# Design review: an antibody Fv against an Absicoccus transcriptional regulator

The target was a winged helix-turn-helix transcriptional regulator from Absicoccus.

Target sequence: MVVHMRTIQRINQINDEINCLYHAASTKMGLADSEMMILYLLHDHEKLSQSDIIQRTGMTKQTVNSAIRRMEKGGWIHLGKRTQHRRIISLTLLGKQVLQQVLGPFIQAEEKIFDDWSQEEINLFLKLNCRYRDQLRHIVDHLSSERR

Starting Fv, with heavy (HC) and light (LC) chains each numbered sequentially: VH: QVQLQQSDAELVKPGASVKISCKASGYSALLLPSHWAKQKPEQGLEWIGYIIPLWGEIKYNEKFKGKATLTADKSSSTAYMQLNSLTSEDSAVYFCKRGLVGHWGQGTTLTVSS VL: DIQMTQSPASLSVSVGETVTITCRASENIDDELAWYQQKQGKSPQLLVYAADKLEDGVPSRFSGSGSGTQYSLKINSLQSEDFGSYYCQHYYEDPHTFGGGTRLEIK

Predicted starting complex, target first:
């Protein structure tokens, strides 16, 4: 007898498998998961604050702070002077080399996943993911209100 | 957290060459520059250069070009420094480090003696 | 090359005293400076990086400060284990030059 999985169970299984693949990728690249995520963001956004990284990734402040300290001591990032209660994080020359030599090829290969997709498929995938995100946000916001 | 182990002390004759090793373990060891420094007895520290083991990028302090040759073995995560045409001026403790800043390895004492 | 002028070269002080060691860079190094402690026969141990960031596990009596070309390491209320040699090093550009060192001796 085939057991029917609920939609959320199927989504969770797919997400778990995707997360395992990203972890396997970071391991093969010699990066901690947090380091790969921060480098990926710095590929897309030339300058970020620690707060920006926390907000965009959902990593804890402790995880982000620990990764930033390791990356700074490793020589991959530079922390600018505190301005307006923020320090801006940017790549050093060595950090740009790590990004280009190690993570860059993965990012390029990852984008090619969509080469066989129609524009309609891409647009629908984005639309449905945004819809799911927005409905989930609404559920989470109600949890905060109810607990008050 | 990178753990470092340098090779044992060396006693060599003038004109010889020596190869000092620095093995690293831990996250990102292959992606971090392996820096080298020299310290003569009762003297300060001099930066020699670095190598990035994964893709072999090398930078030398101009003072040490020709004297030092940096190499690495990716499979063992080991960096090497070869010192050539040794003289008594090369007698020193040589330290390695992985990363821009951090703790230095335990050091390798080189004695060049006739 | 950027020259690092470290002073004093040596200092004789008692336990409980406060000391300040300085490094002057010949050019702006934009806070890319580390302080190391080296005890006799040992390797340099990181105390401070990025001019003012204390390495994990280093006692809070150590602090770094400065900017541009002038940097300081301060040790409040010296302990017996703090005696040894201290070095600054910049990592702003190649070569990563060290200061001449400061020997901190018990009076």
């Amino acid at each position: 007898m085939v057991v029917h999985m609920r939609t959320i169970q199927r989504i969770n299984q797919i997400n778990d498998e995707i997360n395992c693949l990203y972890h396997a990728a970071s391991t093969k690249m010699g990066l901690a998961d947090s380091e790969m995520m921060i480098l990926y963001l710095l590929h897309d956004h030339e300058k970020l604050s620690q707060s920006d990284i926390i907000q965009r990734t959902g990593m804890t402040k402790q995880t982000v702070n620990s990764a930033i300290r390791r990356m700074e001591k490793g020589g991959w990032i530079h922390l600018g002077k505190r301005t307006q209660h923020r320090r801006i994080i940017s790549l050093t020359l060595l950090g740009k080399q790590v990004l280009q030599q190690v993570l860059g090829p993965f990012i390029q290969a990852e984008e090619k996943i969509f080469d066989d997709w129609s524009q309609e498929e891409i647009n629908l995938f984005l639309k449905l993911n945004c819809r799911y995100r927005d409905q989930l946000r609404h559920i989470v916001d109600h949890l905060s209100s109810e607990r008050r | 957290q990178v753990q470092l182990q340098q090779s044992d002390a060396e006693l060599v004759k003038p004109g010889a060459s020596v190869k000092i090793s620095c093995k690293a373990s831990g996250y990102s060891a292959l992606l971090l520059p392996s820096h080298w420094a020299k310290q003569k007895p009762e003297q300060g520290l001099e930066w020699i250069g670095y190598i990035i083991p994964l893709w072999g990028e090398i930078k030398y302090n101009e003072k040490f070009k020709g004297k030092a040759t940096l190499t690495a073995d990716k499979s063992s995560s080991t960096a090497y420094m070869q010192l050539n045409s040794l003289t008594s001026e090369d007698s020193a403790v040589y330290f390695c480090k992985r990363g821009l800043v951090g703790h230095w390895g335990q050091g390798t004492t080189l004695t060049v003696s006739s | 090359d950027i020259q690092m002028t470290q002073s004093p070269a040596s200092l004789s002080v008692s336990v409980g005293e406060t000391v300040t060691i300085t490094c002057r860079a010949s050019e702006n190094i934009d806070d890319e400076l580390a302080w190391y402690q080296q005890k006799q026969g040992k390797s340099p141990q990181l105390l401070v990086y990025a001019a003012d960031k204390l390495e994990d596990g280093v006692p809070s009596r150590f602090s770094g400060s400065g900017s541009g070309t002038q940097y300081s390491l301060k040790i409040n209320s010296l302990q017996s284990e703090d005696f040894g040699s201290y070095y600054c090093q910049h990592y702003y550009e190649d070569p990563h030059t060290f200061g001449g060192g400061t020997r901190l001796e018990i009076k």

All structures and binding changes here were computed, not measured.

## 1. HC Pro33Met

Within the binder, HC Pro33Met sharply decreased predicted affinity. The CDR-H1 proline had rested against target Leu94, and with methionine the complex could not be modelled reliably. The longer side chain may not have fitted, or the loop may have needed proline's rigidity.

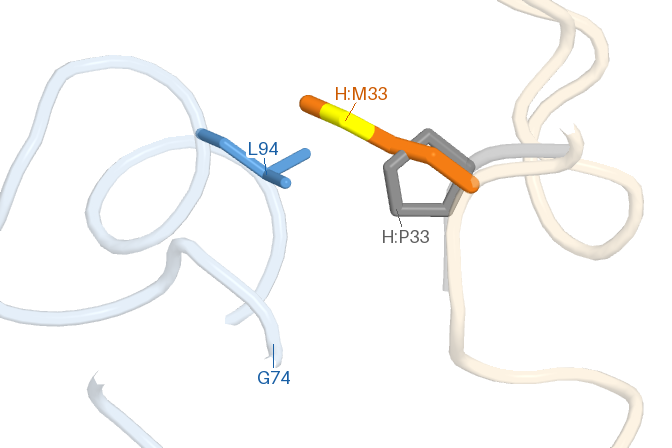
HC Pro33Met overlaid on the earlier pose, with the old side chain gray, the new one orange, and target Gly74 and Leu94 blue. Only one of the repeated predictions is pictured each time, with dashes for its possible hydrogen bonds; the description keeps to bonds found in a majority of the models.

## 2. HC Val101Pro

Here is what HC Val101Pro did: it greatly lowered modelled affinity. This CDR-H3 valine had touched target Lys73 and shared a backbone hydrogen bond with it. Proline lacks an amide hydrogen and restricts the backbone, which could explain why no dependable binding pose emerged.

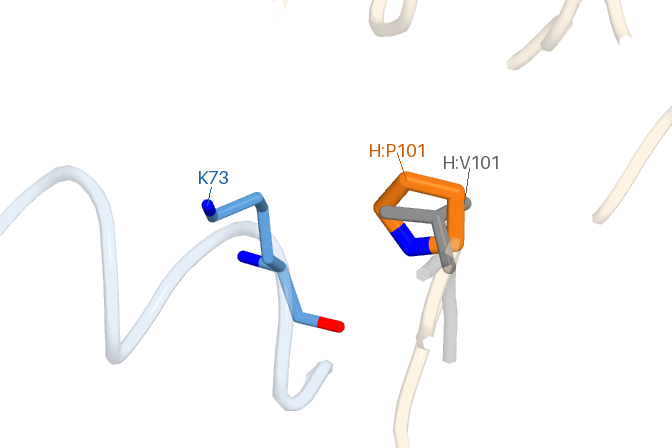
HC Val101Pro overlaid on the earlier pose, beside target Lys73.

## 3. HC Gly99Leu, HC Leu100Val and LC Tyr49Gln

The candidate combining HC Gly99Leu, HC Leu100Val and LC Tyr49Gln was predicted to be strongly affinity-reducing. In CDR-H3, Gly99 had grazed target Lys73 and Gly74, while Leu100 bonded to the Lys73 backbone. LC Tyr49, a framework residue, had hydrogen-bonded to target Arg69 and lain against Glu72 and Lys73. The candidate had no trustworthy pose, and no single change could be blamed.

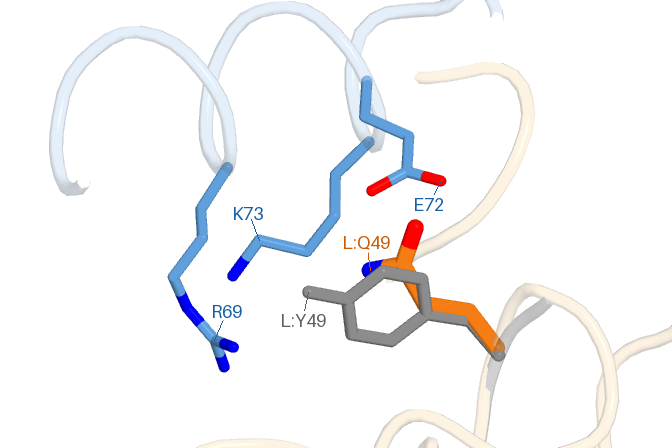
LC Tyr49Gln overlaid on the earlier pose, with target Arg69, Glu72 and Lys73.

## 4. LC Leu54Met

The LC Leu54Met change did not appreciably alter predicted affinity. Both residues hydrogen-bonded to target Arg69 through the CDR-L2 backbone, so the side chain probably mattered little. The starting design remained the incumbent.

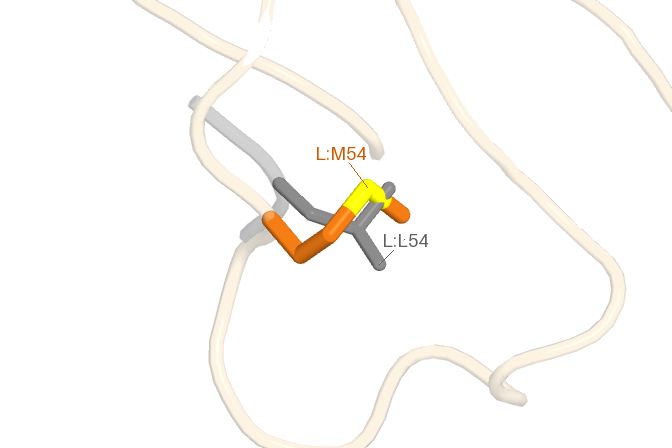
LC Leu54Met, with no target residue near enough to be drawn.

## 5. HC Glu57Thr

HC Glu57Thr raised the binder's computed affinity, and this candidate became the incumbent. The CDR-H2 glutamate had hydrogen-bonded to target Gln97, which threonine scarcely reached. Elsewhere, however, HC Leu31 gained a backbone hydrogen bond to target Trp76, and HC Trp55 came against target Val102. The smaller, uncharged residue may have let the neighbouring loops settle better, outweighing the lost bond.

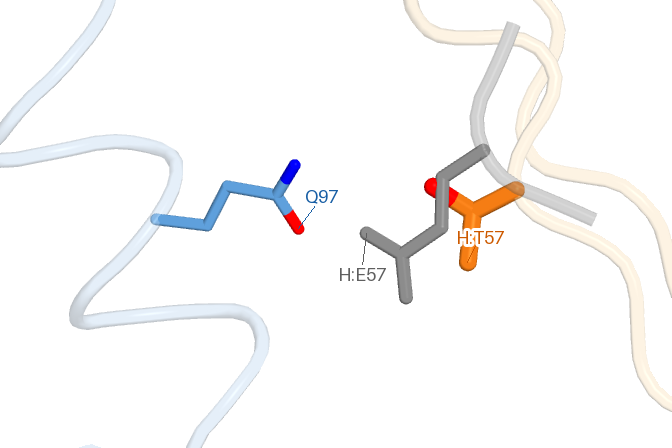
HC Glu57Thr beside target Gln97.

## 6. HC Ser28Gly, HC Leu100Ile and LC Asp56Glu

Together, HC Ser28Gly, HC Leu100Ile and LC Asp56Glu were classed as affinity-reducing in the prediction. The CDR-H1 serine had hydrogen-bonded to target Gly30 and Glu35 and touched Trp76, whereas glycine only brushed Gly30. Isoleucine preserved the contacts of HC Leu100. Glutamate kept the charge of LC Asp56 but lost its salt bridge to target Arg69.

Hydrogen bonds from LC Tyr49 and LC Leu54 to target Arg69 also disappeared, as did that from HC Leu31 to target Trp76. The contacts pointed toward the serine and aspartate replacements, though neither was tested alone.

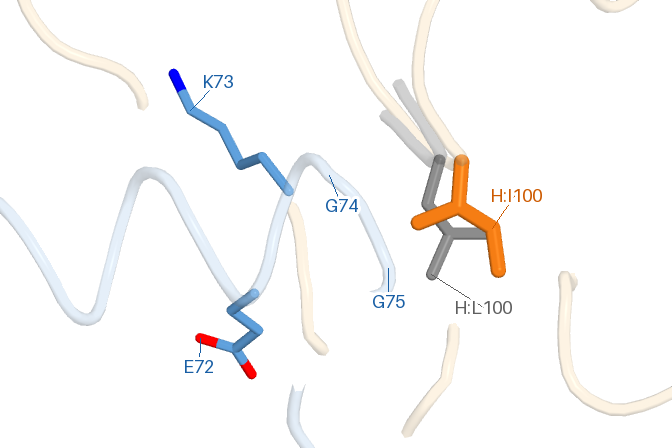
HC Leu100Ile with target Glu72, Lys73, Gly74 and Gly75.

## 7. HC Pro33His

Within the incumbent, HC Pro33His steeply decreased expected affinity. Proline had made only light contact with target Gly74 and Leu94, yet histidine left the binder without a convincing placement. As with methionine, limited room or altered loop shape seemed likelier causes than the loss of those contacts.

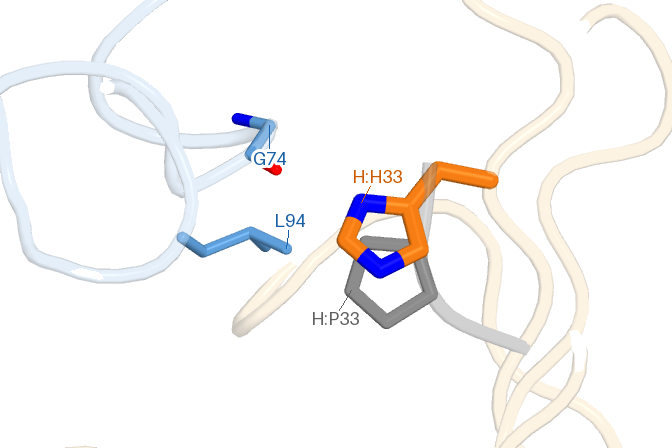
HC Pro33His near target Gly74 and Leu94.

## 8. HC Pro33Glu

What HC Pro33Glu did was lower predicted affinity by a wide margin. Proline's glancing contacts with target Gly74 and Leu94 gave way to an uncertain pose. Hydrophobic, aromatic and acidic replacements had now fared alike, suggesting a need for proline's compact, constrained ring.

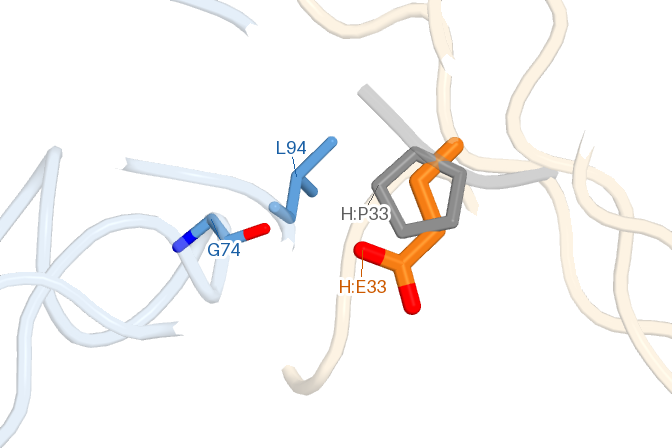
HC Pro33Glu overlaid on the earlier pose, near target Gly74 and Leu94.

## 9. LC Tyr49Val

The LC Tyr49Val mutant was computed to be strongly affinity-reducing. Tyrosine had supplied both a hydrogen bond to target Arg69 and a broad surface against Glu72 and Lys73. Valine, short and without a hydroxyl, could probably do neither job on this helix, and no reliable complex emerged.

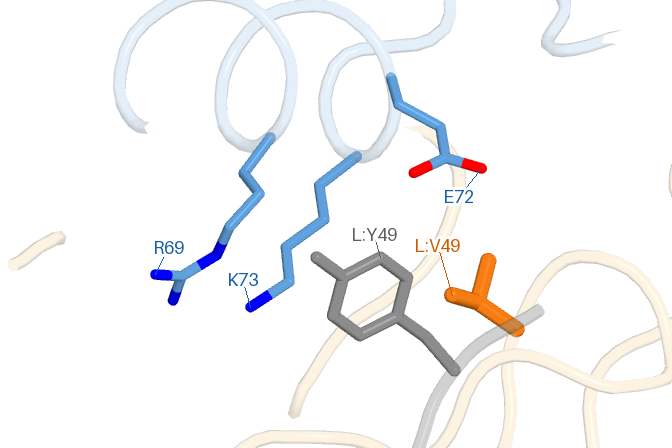
LC Tyr49Val with target Arg69, Glu72 and Lys73.

## 10. HC Leu100Phe

The HC Leu100Phe change left modelled affinity essentially unaltered and was not kept. Phenylalanine retained the backbone bond to target Lys73 and the contact with Gly75, and also reached Leu94. LC Glu32 gained a hydrogen bond to target His78. These gains may have been offset by hydrogen bonds lost from HC Ser28, HC Leu31 and LC Leu54 to target Gly30, Trp76 and Arg69, respectively.

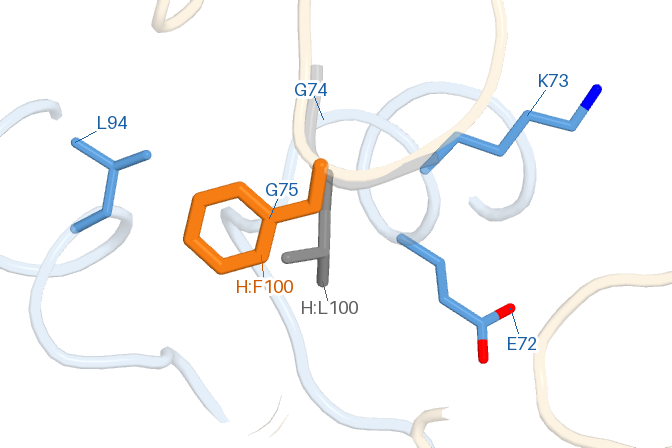
HC Leu100Phe with target Glu72 through Gly75 and Leu94.

## 11. LC Glu55Leu

Here is what LC Glu55Leu did: it lowered predicted affinity severely. The CDR-L2 glutamate had formed a salt bridge with target Lys73, and the leucine candidate could not be placed with confidence. The likely cost was leaving a lysine inside the interface without its charge partner.

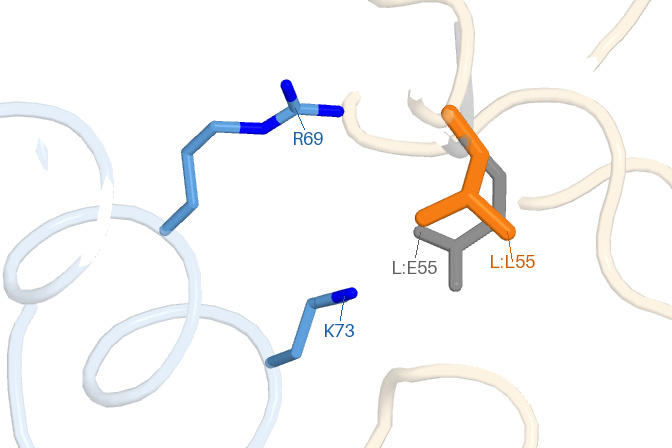
LC Glu55Leu overlaid on the earlier pose, with target Arg69 and Lys73.

## 12. HC Leu54Tyr

HC Leu54Tyr was predicted to be affinity-enhancing and joined HC Glu57Thr in the incumbent. The CDR-H2 leucine had hardly reached target Val102, whereas tyrosine sat against it. HC Leu31 also gained contact with that valine, and LC Glu55 packed against target Lys73. The larger ring plausibly filled space beside a hydrophobic part of the target helix.

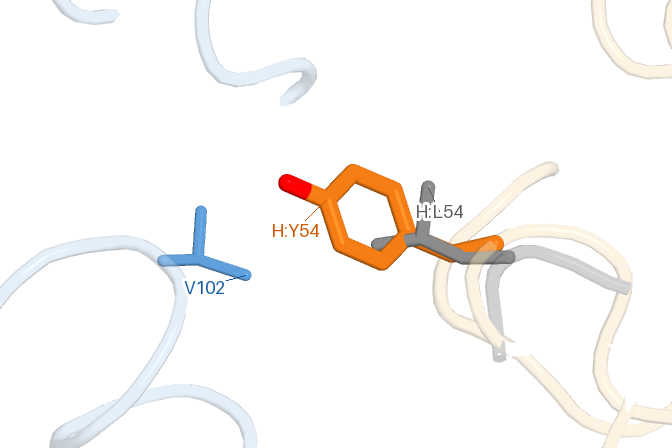
HC Leu54Tyr beside target Val102.

## 13. HC Leu32Gln

Within the new incumbent, HC Leu32Gln made little difference to computed affinity and was set aside. Glutamine lay against target Gly74 and Trp76 as leucine had, although packing lapsed between HC Leu31 and target Leu31, and between LC Glu55 and target Lys73. This CDR-H1 site apparently tolerated a polar side chain of similar size.

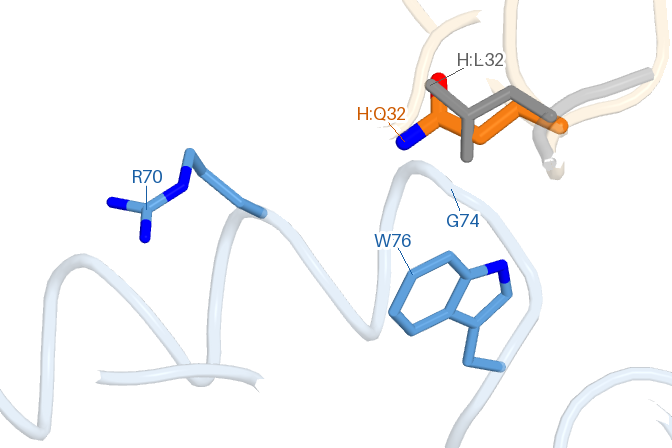
HC Leu32Gln with target Arg70, Gly74 and Trp76.

## 14. HC Ile52Pro, HC Leu100Ile and LC Tyr49Thr

Combining HC Ile52Pro, HC Leu100Ile and LC Tyr49Thr greatly lowered expected affinity and left no credible pose. HC Ile52 had only skimmed target Leu94, HC Leu100 had engaged target Lys73 and Gly75, and LC Tyr49 had covered target Arg69, Glu72 and Lys73. Candidate 9 made the loss of tyrosine a plausible cause, but proline could also have distorted CDR-H2.

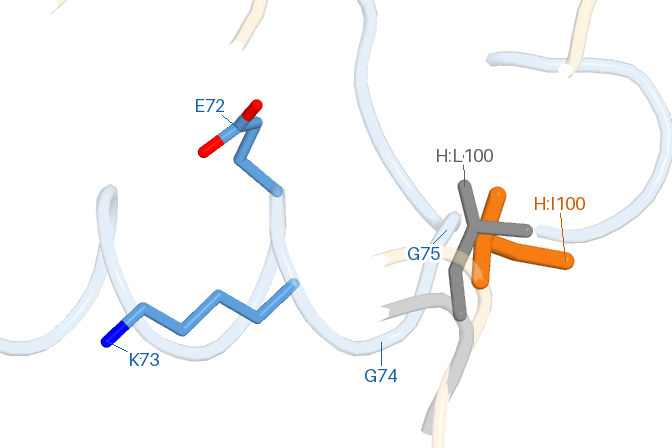
HC Leu100Ile beside target Glu72 through Gly75.

## 15. HC Tyr27Trp, LC Tyr49Ser and LC Leu54Ile

For HC Tyr27Trp with LC Tyr49Ser and LC Leu54Ile, the predicted classification was strongly affinity-reducing. HC Tyr27 had rested on target loop residues Leu31 and Ala32, and both LC residues had hydrogen-bonded to target Arg69. The new contacts could not be assigned reliably. Every candidate lacking LC Tyr49 had fared badly, though the other changes may have contributed here.

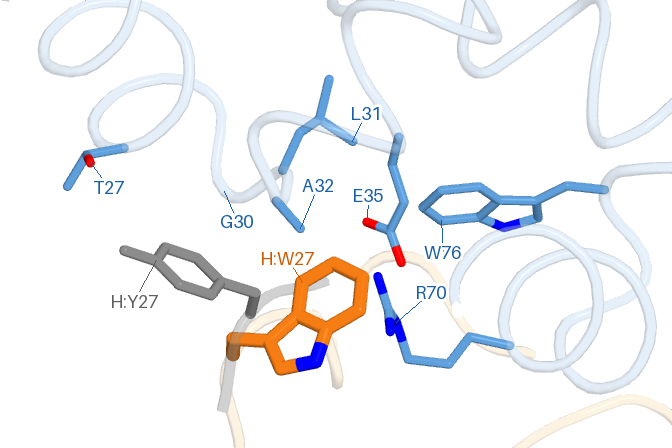
HC Tyr27Trp among target residues including Thr27, Gly30, Leu31 and Ala32.

## 16. LC Leu54Met

Repeated in the current incumbent, LC Leu54Met did not noticeably alter predicted affinity. The backbone bond to target Arg69 persisted, again suggesting a minor role for the side chain. HC Trp55 gained contact with target Gln101 without evident benefit, and the change was not carried forward.

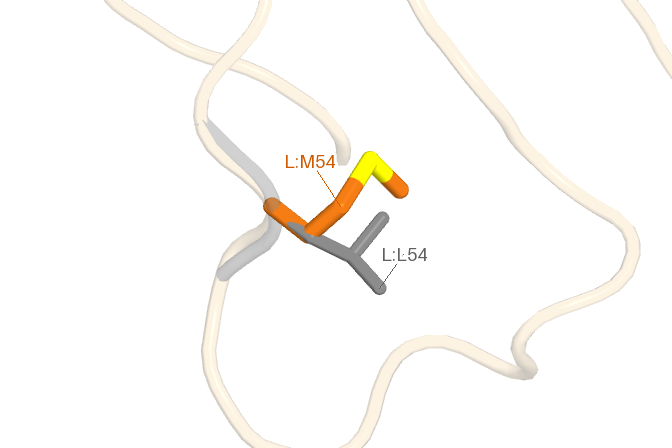
LC Leu54Met, with no target residue within drawing range.

## 17. HC Tyr27Leu, HC Ile52Val and LC Ala50Gly

Here is what HC Tyr27Leu, HC Ile52Val and LC Ala50Gly did: they raised modelled affinity, and all were kept. The CDR-H1 leucine retained tyrosine's contacts with target Leu31 and Ala32 and added Thr27 and Gly30. HC Val52 grazed target Leu94 as isoleucine had, and LC Gly50 gave up a faint contact with target Glu72.

Elsewhere, HC Trp55 gained packing against target Gln101, HC Ser28 lost its backbone-to-backbone bond with target Gly30, and HC Leu31 lost contact with target Leu31 and Val102. A better fit of leucine against the target loop was a reasonable explanation, but no candidate isolated it.

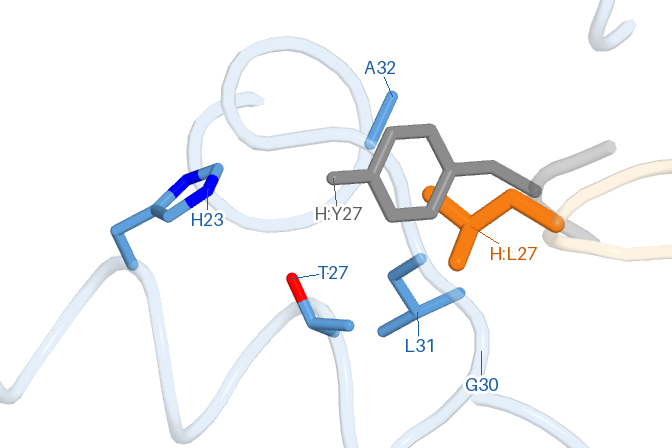
HC Tyr27Leu with target His23, Thr27, Gly30, Leu31 and Ala32.

## The resulting design and the target's preferences

Candidate 17 was the best overall, carrying HC Tyr27Leu, HC Ile52Val, HC Leu54Tyr, HC Glu57Thr and LC Ala50Gly. It was predicted to bind far better than the starting design, with moderate confidence in its modelled interface.

Final sequence: VH: QVQLQQSDAELVKPGASVKISCKASGLSALLLPSHWAKQKPEQGLEWIGYIVPYWGTIKYNEKFKGKATLTADKSSSTAYMQLNSLTSEDSAVYFCKRGLVGHWGQGTTLTVSS VL: DIQMTQSPASLSVSVGETVTITCRASENIDDELAWYQQKQGKSPQLLVYGADKLEDGVPSRFSGSGSGTQYSLKINSLQSEDFGSYYCQHYYEDPHTFGGGTRLEIK

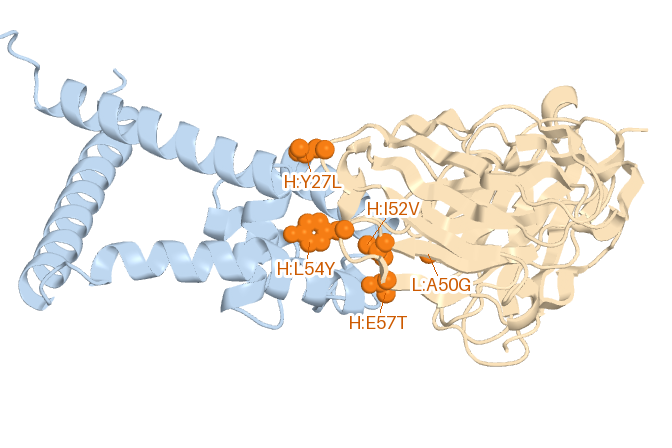
The final complex, with the target pale blue, the binder pale orange and side chains that differ from the start as orange spheres.

Along the target helix bearing Arg69, Glu72 and Lys73, the predictions favored tyrosine at LC position 49 surrounded by complementary charges. LC Glu55 paired with target Lys73, LC Asp56 with Arg69 and LC Lys53 with Glu72, although only the first pairing was tested alone. HC Leu100 and Val101 held the target Lys73 backbone, and position 100 also accepted phenylalanine.

Around target Gly30, Glu35 and Trp76, the favored designs kept the small hydrogen-bonding HC Ser28, with leucine at HC position 27 in the best of them. Along the target helix from Leu94 to Val102, the predictions favored HC Pro33, the aromatic pair HC Tyr54 and Trp55, and threonine over glutamate at HC position 57. Glutamine at HC position 32 and methionine at LC position 54 were tolerated without gain.

The changes to avoid, on these predictions, were replacing HC Pro33 with a larger residue, putting proline at HC position 101, shrinking LC Tyr49, and exchanging the charge of LC Glu55 for a hydrophobic side chain.